Editing a minibinder against a haloacid dehalogenase

The target was a haloacid dehalogenase from the Terrabacteria group.

Target sequence: MPGLSYARPEGAALIPDTINTILLDAGDTLIAYRRPLRILLQDFFIEQNEIVRRDQIAEGLDAVNSRYRAMMGQVRSVEEERRMWLEVARDLLDILIPRRRDLYVQLGRWFGEGWKLMKVFRDVRPALRQLRLNGYRLAVVSNWEPSLEEVLDHLGLRFHFTTVVTSSVEGIAKPDPRLFEIALERCGVLAAEAVSVGDDVERDVDAAAKAGLLGILLDRFDDHPDYRPRVESLAELVERLPARIPQPRSNV

Starting binder sequence: MPFGHLSLEEMAERHRSKLAAFVARNSDLGARLEFIEGSMRRLRPLISDEAELARYRADFLRIVRRR

Predicted structure:
């Protein structure tokens, strides 16, 4: 009987009461570009007195994407990431405005200061605050460059999380379940005590299940209306994860 | 961050496209209006300004009413 909670609707009791830890994706879950990247780049060029069309910028980004992803798979530190951004900047300038290759340091820095390009979803700050007040431990598990922790810090989110696990630092990317196993170890919790929350079925839900975690789909677009368990926002996630009754932990 | 991720603005436009597709497949006004309310609920985390939300709602209602 789900009636251990007298006030909850029947559908709201989908999450086991053994859960004490929430692993969150970053991209499209906590943060997103504040405007299309092609528009942000156009603004950068305008500040340098250059006019580059948005369709040209989009094509340039597409053209460098394959090499960027290969480099991201090789970088393990913020220092290596800074060098990667200089190479990405050079590649992009060679395509878009080769007479202005002189801008590669400025553009590389611009990419490396990702917190200036991002915005936090409106539901994130209230949700993270309330989940912590409800007694849940939070962590980030993301396919991201090593600088994600720095990005979250500048956006005022880092302090919510016990750990921030990134694919680049670990050399392991979602959907490989080992990335979740690393996050569990750093949180000091069992897979049965944790949920994974993210917007991608394969990377955030199915991969977490292979590591023994419950996966919850964050379906902001209603692309998967029949998927369970599923929430449409982080505000709904908070509703599904009410205040924990403090329980003694097993001595490990 | 991967270059292919959507911005908040692009995410909001995706909701408009889904409404247009739903309207193309469904002529029932009640169902269409319910779809709008669901879309507005999902848009709220993406939009920081109440005036902007109102403009999206008005635009969505225009899409529904033209059919």
């Amino acid at each position: 009987m789900p009636g251990l909670s007298y006030a909850r609707p029947e559908g709201a009791a989908l999450i086991p009461d053994t859960i004490n830890t929430i692993l969150l994706d970053a991209g499209d879950t906590l943060i997103a570009y504040r405007r299309p990247l092609r528009i942000l780049l156009q603004d950068f060029f305008i500040e340098q007195n250059e006019i580059v069309r948005r369709d040209q910028i989009a094509e340039g980004l597409d053209a460098v994407n394959s090499r960027y992803r290969a480099m991201m798979g090789q970088v393990r530190s913020v220092e290596e990431e800074r060098r990667m951004w200089l190479e990405v900047a050079r590649d992009l300038l060679d395509i878009l405005i080769p007479r202005r290759r002189d801008l590669y340091v400025q553009l590389g820095r611009w990419f490396g200061e990702g917190w200036k390009l991002m915005k936090v979803f409106r539901d994130v700050r209230p949700a993270l605050r309330q989940l912590r007040l409800n007694g849940y431990r939070l962590a980030v598990v993301s396919n991201w460059e090593p600088s994600l922790e720095e990005v979250l810090d500048h956006l005022g989110l880092r302090f919510h999380f016990t750990t921030v696990v990134t694919s680049s630092v670990e050399g392991i990317a979602k959907p490989d379940p080992r990335l979740f196993e690393i996050a569990l170890e750093r949180c000091g919790v069992l897979a049965a005590e944790a949920v994974s929350v993210g917007d991608d079925v394969e990377r955030d839900v199915d991969a977490a299940a292979k590591a023994g975690l419950l996966g919850i789909l964050l379906d902001r677009f209603d692309d998967h209306p029949d998927y369970r368990p599923r929430v449409e926002s982080l505000a709904e996630l908070v509703e599904r994860l009410p205040a924990r009754i403090p329980q003694p932990r097993s001595n490990v | 961050m991967p270059f292919g991720h959507l911005s908040l603005e692009e995410m909001a436009e995706r909701h408009r496209s889904k409404l247009a597709a739903f309207v193309a497949r469904n002529s029932d006004l009640g169902a269409r209006l319910e779809f709008i309310e669901g879309s507005m609920r999902r848009l709220r985390p993406l939009i920081s300004d109440e005036a902007e939300l109102a403009r999206y709602r008005a635009d969505f209602l225009r899409i529904v009413r033209r059919r």

All structures and outcomes described here are computational predictions, and none has been tested experimentally.

The first candidate changed the binder's Met1 to Ile and Ser7 to Phe, and it greatly underperformed the starting design in silico. The complex could no longer be modelled with confidence. Met1 had lain against the target's Tyr33, Met118 and Trp144, and loop residue Ser7 against its Tyr33, Arg35 and Pro36. A branched isoleucine may fit poorly where a flexible methionine lay, or phenylalanine may be too bulky for the serine's place.

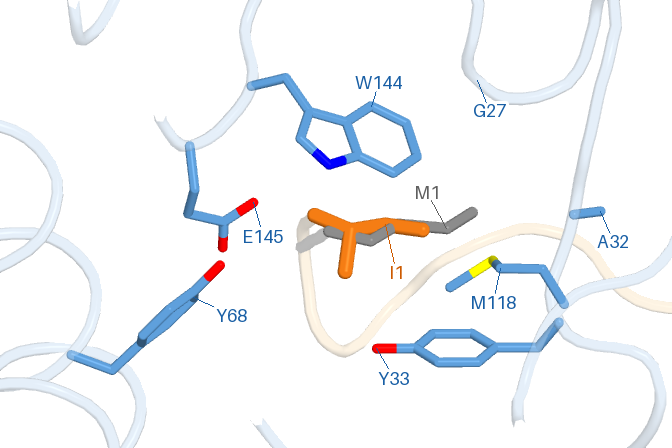
Met1 to Ile near the target's Tyr33, Met118 and Trp144, with the old side chain in gray, the new one in orange and target residues in blue. Dashes in these pictures mark polar contacts in a single prediction; the discussion ignores those that don't recur across predictions.

The next candidate changed Leu33 to Glu and Leu46 to Ile, both in the binder's second helix, and was a better predicted binder. Position 33 had no steady contact with the target in either form. Ile46 kept the leucine's packing against the target's Phe121, reached Arg220 and formed a backbone hydrogen bond with Arg122. The binder's Leu6 also gained backbone hydrogen bonds to the target's Asp28 and Tyr33. The contacts point toward Ile46, although the edits were not separated. This candidate became the running best.

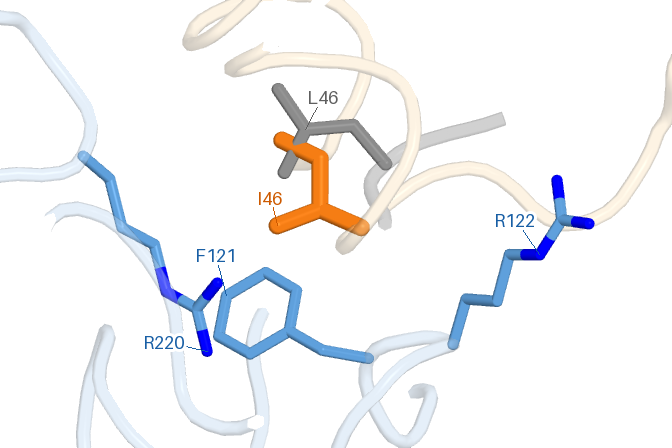
Leu46 to Ile, with the target's Phe121, Arg122 and Arg220.

Changing the binder's Glu10 to Lys and Ser48 to Arg was predicted to be severely damaging, and no reliable binding mode emerged. Glu10, in the first helix, had formed a salt bridge with the target's Arg38, while loop residue Ser48 had only grazed its Arg122. Each edit put a positive charge near an arginine, so repulsion is a plausible cause.

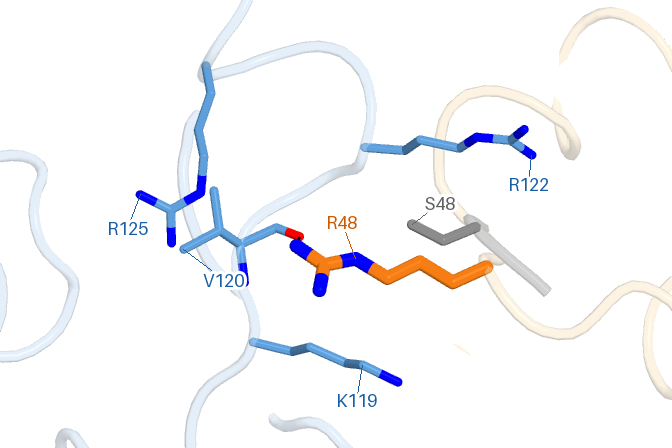
Ser48 to Arg, with the target's Lys119, Val120, Arg122 and Arg125.

A candidate with Glu9 to Thr and Glu10 to Ser ranked far below the running best. These binder glutamates had paired with the target's Arg35 and Arg38, respectively. Thr9 still touched the target's Pro36, but Ser10 made no lasting contact, and the binder's His15 lost its hydrogen bond to the backbone of the target's Arg220. Short, neutral side chains apparently could not replace the acids on this basic patch.

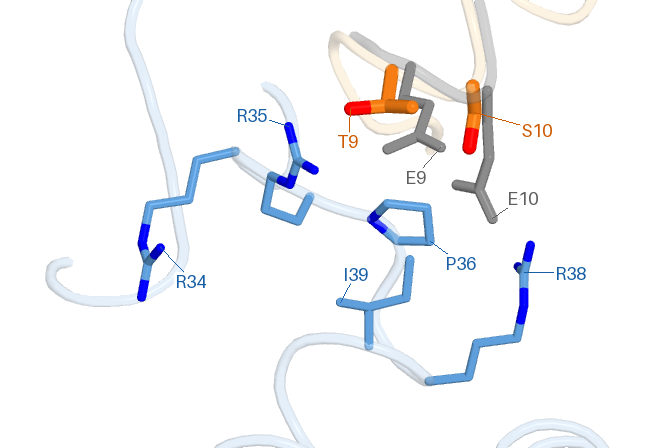
Glu9 to Thr and Glu10 to Ser, with the target's Arg35, Pro36 and Arg38.

The binder's Glu10 to Thr, combined with Arg42 to Val, gave a much poorer predicted binder whose placement was uncertain. Arg42, in the second helix, had formed salt bridges with the target's Asp222 and Glu232. The edits thus removed complementary charges from separate parts of the interface, and either loss could have been responsible.

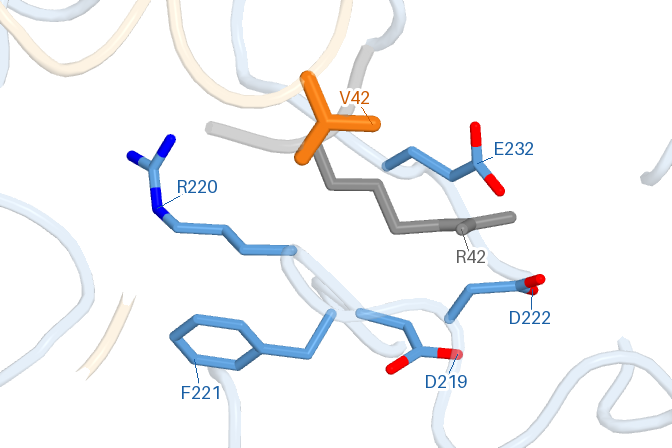
Arg42 to Val, with the target's Asp222 and Glu232.

With Pro2 to Met and Ile46 to Trp, the binder ranked far lower and had no dependable position on the target. The backbone of Pro2 had made a hydrogen bond to the target's Tyr33. Losing the proline ring may have loosened the N-terminal loop, and tryptophan may have been too large for the space beside the target's Phe121 and Arg220.

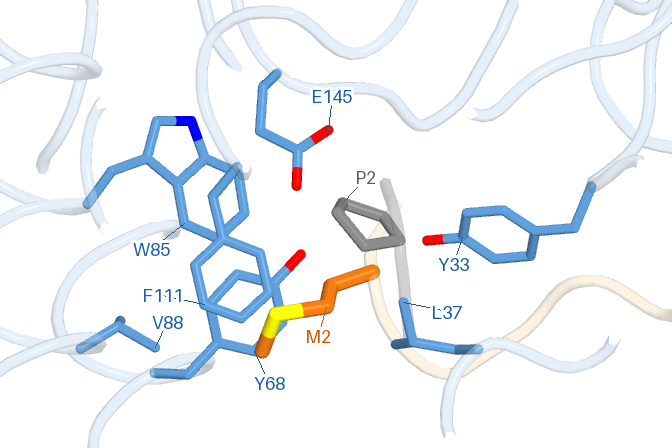
Pro2 to Met, with the target's Tyr33, Tyr68 and Trp85.

Another candidate changed the binder's Glu10 to Ile and Arg42 to Lys. It underperformed badly in silico, yielding no trustworthy complex. Isoleucine could not continue the salt bridge to the target's Arg38. Lysine kept the positive charge at position 42, but it lacks the broad guanidinium group that may have let arginine engage Asp222 and Glu232 together.

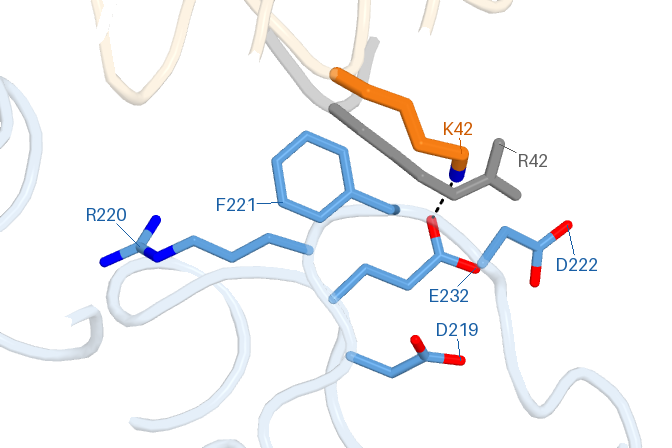
Arg42 to Lys, with the target's Asp222 and Glu232.

Ser7 to Asp and Ile46 to Leu together made a far poorer predicted binder, again without a convincing placement. Leucine had already occupied position 46 in the starting design, which did dock, so suspicion falls more on Asp7. Although the target's Arg35 was nearby, the site against its Tyr33 and Pro36 may be too enclosed for a carboxylate.

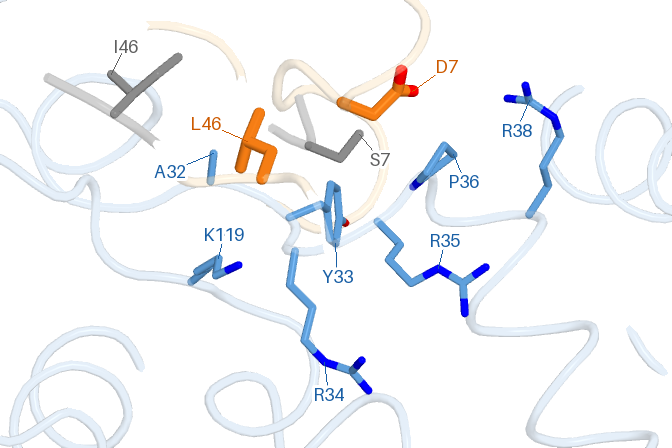
Ser7 to Asp and Ile46 to Leu, with the target's Tyr33, Arg35, Pro36 and Lys119.

Editing the binder's Arg41 to Tyr and Arg42 to Ala was predicted to be highly damaging. The binding mode became uncertain. In the running best, Arg41 had only brushed the target's Glu232, whereas Arg42 had paired with both it and Asp222. Stripping the positive charge from this turn of helix probably left the acidic patch without a partner.

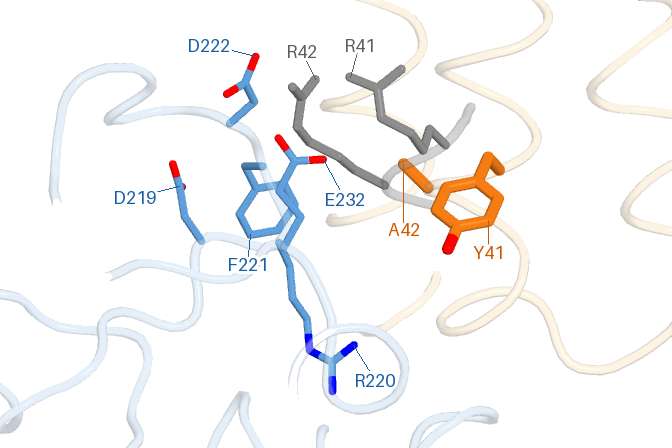
Arg41 to Tyr and Arg42 to Ala, with the target's Asp222 and Glu232.

A large drop in rank followed the binder edits Glu9 to Leu and Ile47 to Phe, and the docking was unreliable. Leucine gave up the salt bridge to the target's Arg35. Ile47, in the loop after the second helix, had bonded to the target's Arg122 through its backbone, so its contacts do not reveal what a larger side chain did.

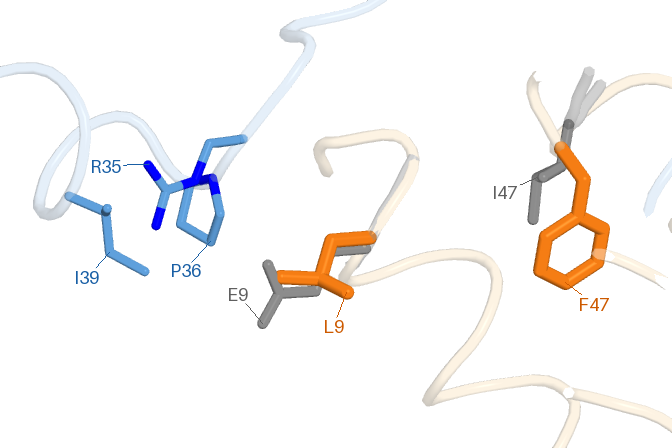
Glu9 to Leu and Ile47 to Phe, with the target's Arg35, Pro36 and Ile39.

The candidate with Arg42 to Asp and Leu53 to Val also ranked far lower, and its position on the target was unresolved. Leu53, in the binder's third helix, had been at the fringe of the target's Arg122. The likelier cause was Asp42, which set a negative charge against the target's Asp222 and Glu232.

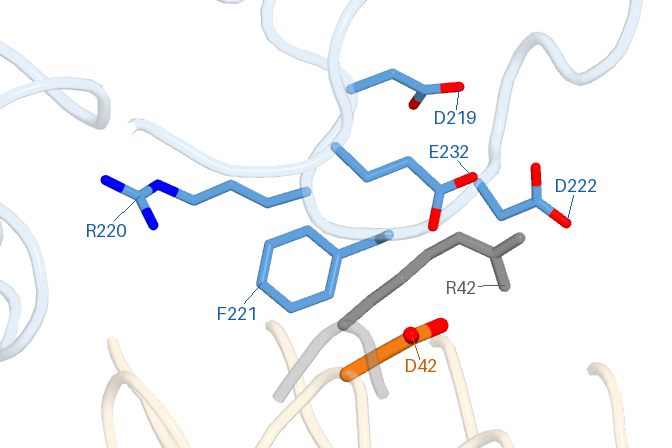
Arg42 to Asp, with the target's Asp222 and Glu232.

Met11 to Ile, paired with Arg42 to Lys, greatly underperformed the running best in silico. In the binder's first helix, Ile11 kept contact with the target's Phe121 and Phe221 but no longer reached Arg220, and His15 lost its hold on Arg220 and Phe221. The binder's Lys42 still touched Asp222 but formed no salt bridge. Both substitutions looked conservative, yet the lost contacts suggest that reach and shape mattered as well as hydrophobicity or charge.

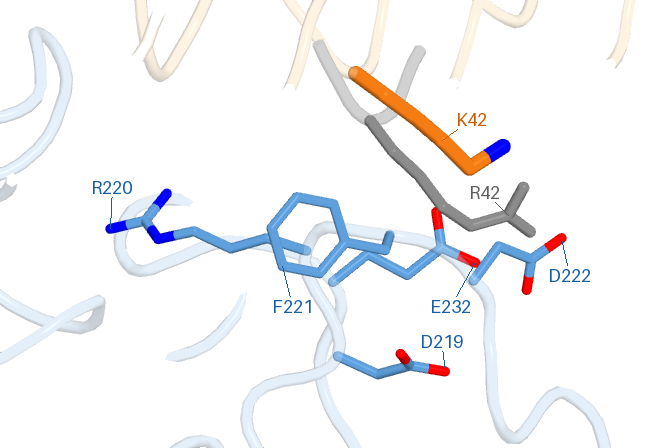
Arg42 to Lys, with the target's Arg220, Asp222 and Glu232.

Changing Gly4 to Asp and Ser7 to Glu in the binder's N-terminal loop was predicted to do heavy damage, leaving no credible complex. Gly4 had made no steady target contact, though its flexibility may have helped the loop turn. Glutamate, like phenylalanine and aspartate before it, is larger than serine, consistent with limited room beside the target's Tyr33 and Pro36.

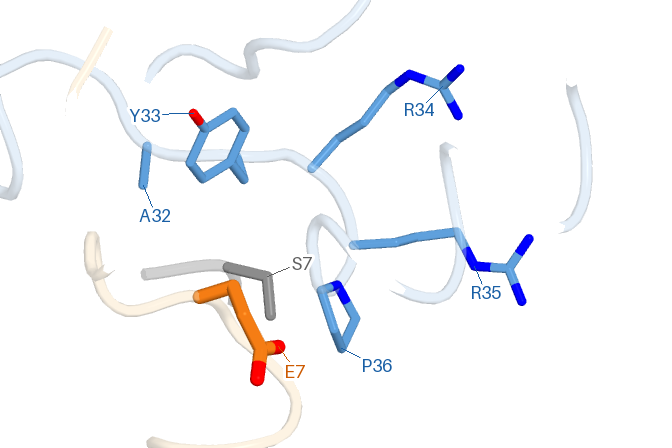
Ser7 to Glu, with the target's Tyr33, Arg35 and Pro36.

The binder edits Ile46 to Leu and Ser48 to Trp produced a candidate that outperformed the running best in silico. Trp48 lay against the target's Lys119 and Arg122 and formed a hydrogen bond to the backbone of Val120. An indole ring can stack against basic side chains and donate such a bond without adding positive charge. Leu46 kept Phe121 but lost Arg220 and Arg122, and the binder's Pro2 and Leu6 lost backbone hydrogen bonds. Tryptophan therefore seems the likelier source of the gain, though it was not tested alone. Both edits passed into the new running best.

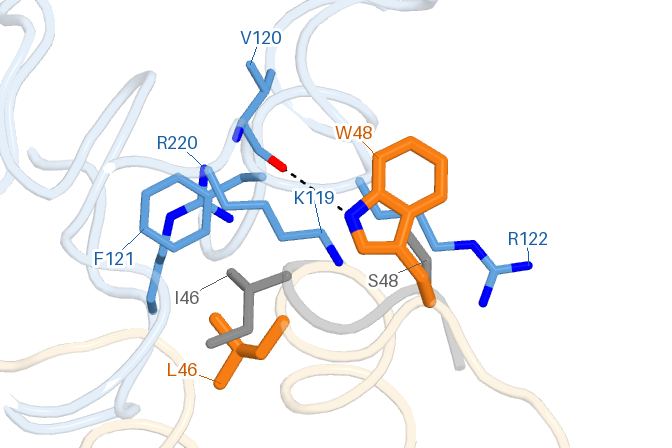
Ile46 to Leu and Ser48 to Trp, with the target's Lys119, Val120, Phe121 and Arg122.

With Pro2 to Phe and Met11 to Lys, the binder fell far in rank and could not be placed reliably. Pro2 had touched the target only lightly, so any contribution may have come from shaping the loop. Met11 had rested on the target's Phe121 and Phe221, a hydrophobic surface where a charged lysine would probably be costly to bury.

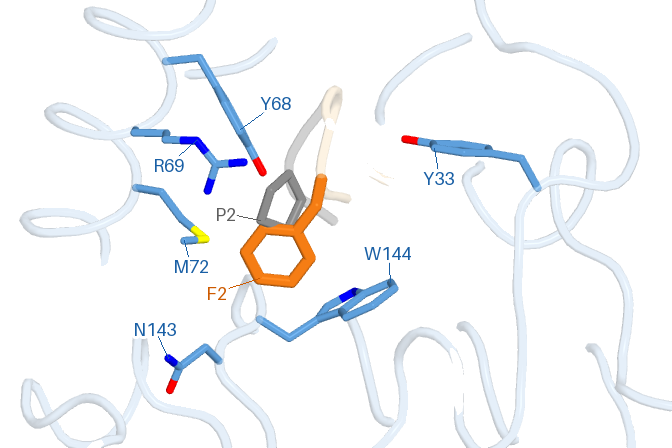
Pro2 to Phe, with the target's Tyr33, Tyr68, Arg69 and Asn143.

A much poorer predicted binder, with no well-defined docking, resulted from Glu10 to Leu and Arg44 to Asn. The binder's Arg44 had sat near the like-charged Arg122 of the target, so neutralizing it might have relieved repulsion. Any such benefit was apparently outweighed, most plausibly by the loss of the salt bridge from Glu10 to the target's Arg38.

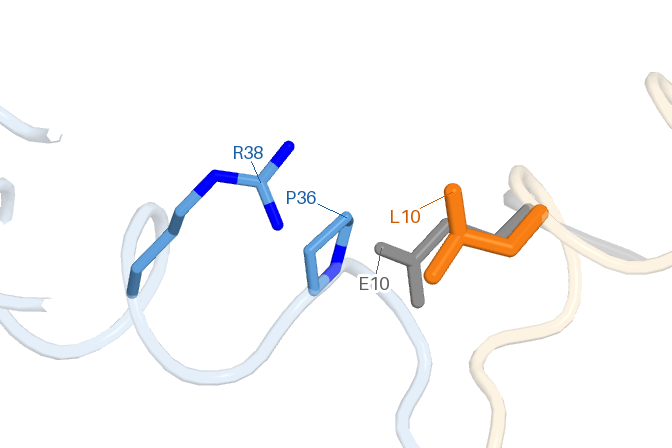
Glu10 to Leu, with the target's Pro36 and Arg38.

Changing Pro45 to Ala and Leu46 to Ile, at the end of the binder's second helix, was predicted to be advantageous. Ala45 made a backbone hydrogen bond with the target's Asp123, where proline had bonded with Arg122. Ile46 recovered its contact with Arg220 and its backbone bond to Arg122, and the binder's Pro2 and Leu6 regained bonds to the target's Tyr33. Freeing the backbone from proline may have helped, as may the isoleucine. Both edits were carried forward.

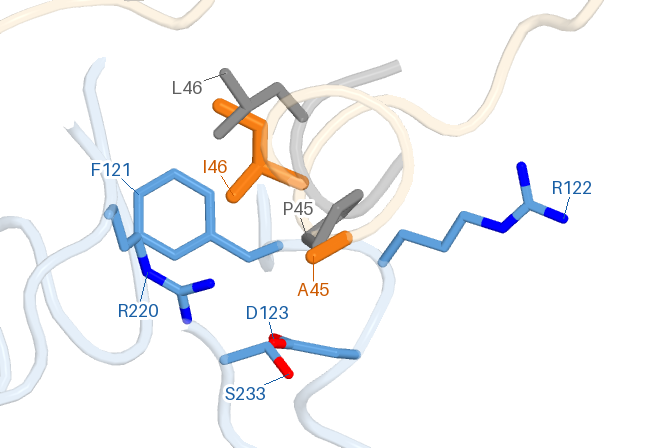
Pro45 to Ala and Leu46 to Ile, with the target's Phe121, Arg122, Asp123 and Arg220.

That candidate was the best overall, with a confidently modelled interface and a rank far above the starting design. Its net edits were Leu33 to Glu, Pro45 to Ala, Leu46 to Ile and Ser48 to Trp.

Final binder sequence: MPFGHLSLEEMAERHRSKLAAFVARNSDLGAREEFIEGSMRRLRAIIWDEAELARYRADFLRIVRRR

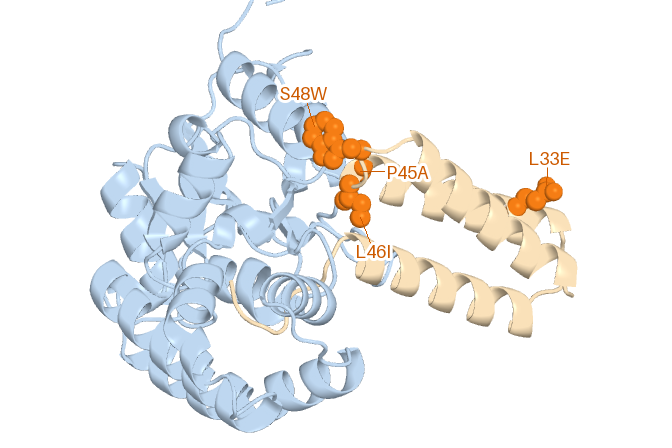
The whole final complex, with the target in pale blue, the binder in pale orange and the side chains that differ from the start as orange spheres.

For this target, the predictions favor an N-terminal loop that runs closely along the target's Tyr33, with a flexible hydrophobic Met1, a rigid Pro2 and a small Ser7. The binder's Phe3, never edited, filled a hydrophobic site lined by the target's Leu37, Leu61, Tyr68, Trp85 and Phe111. The binder's helices are best matched to local chemistry, with Glu9 and Glu10 facing the target's Arg35 and Arg38, Met11 on its Phe121 and Phe221, and Arg42 spanning its Asp222 and Glu232. Along the target's stretch from Val120 to Asp123, the favored combination is a small Ala45, a medium-sized aliphatic residue at 46, preferably isoleucine, and an aromatic Trp48.

Because every edit came paired with another, the cautions are inferences. The predictions argue against enlarging Ser7, removing the acids at 9 and 10, replacing Met11 with a branched or charged residue, or exchanging Arg42 even for lysine. They also discourage a bulky ring at 46 and a positive charge at 48.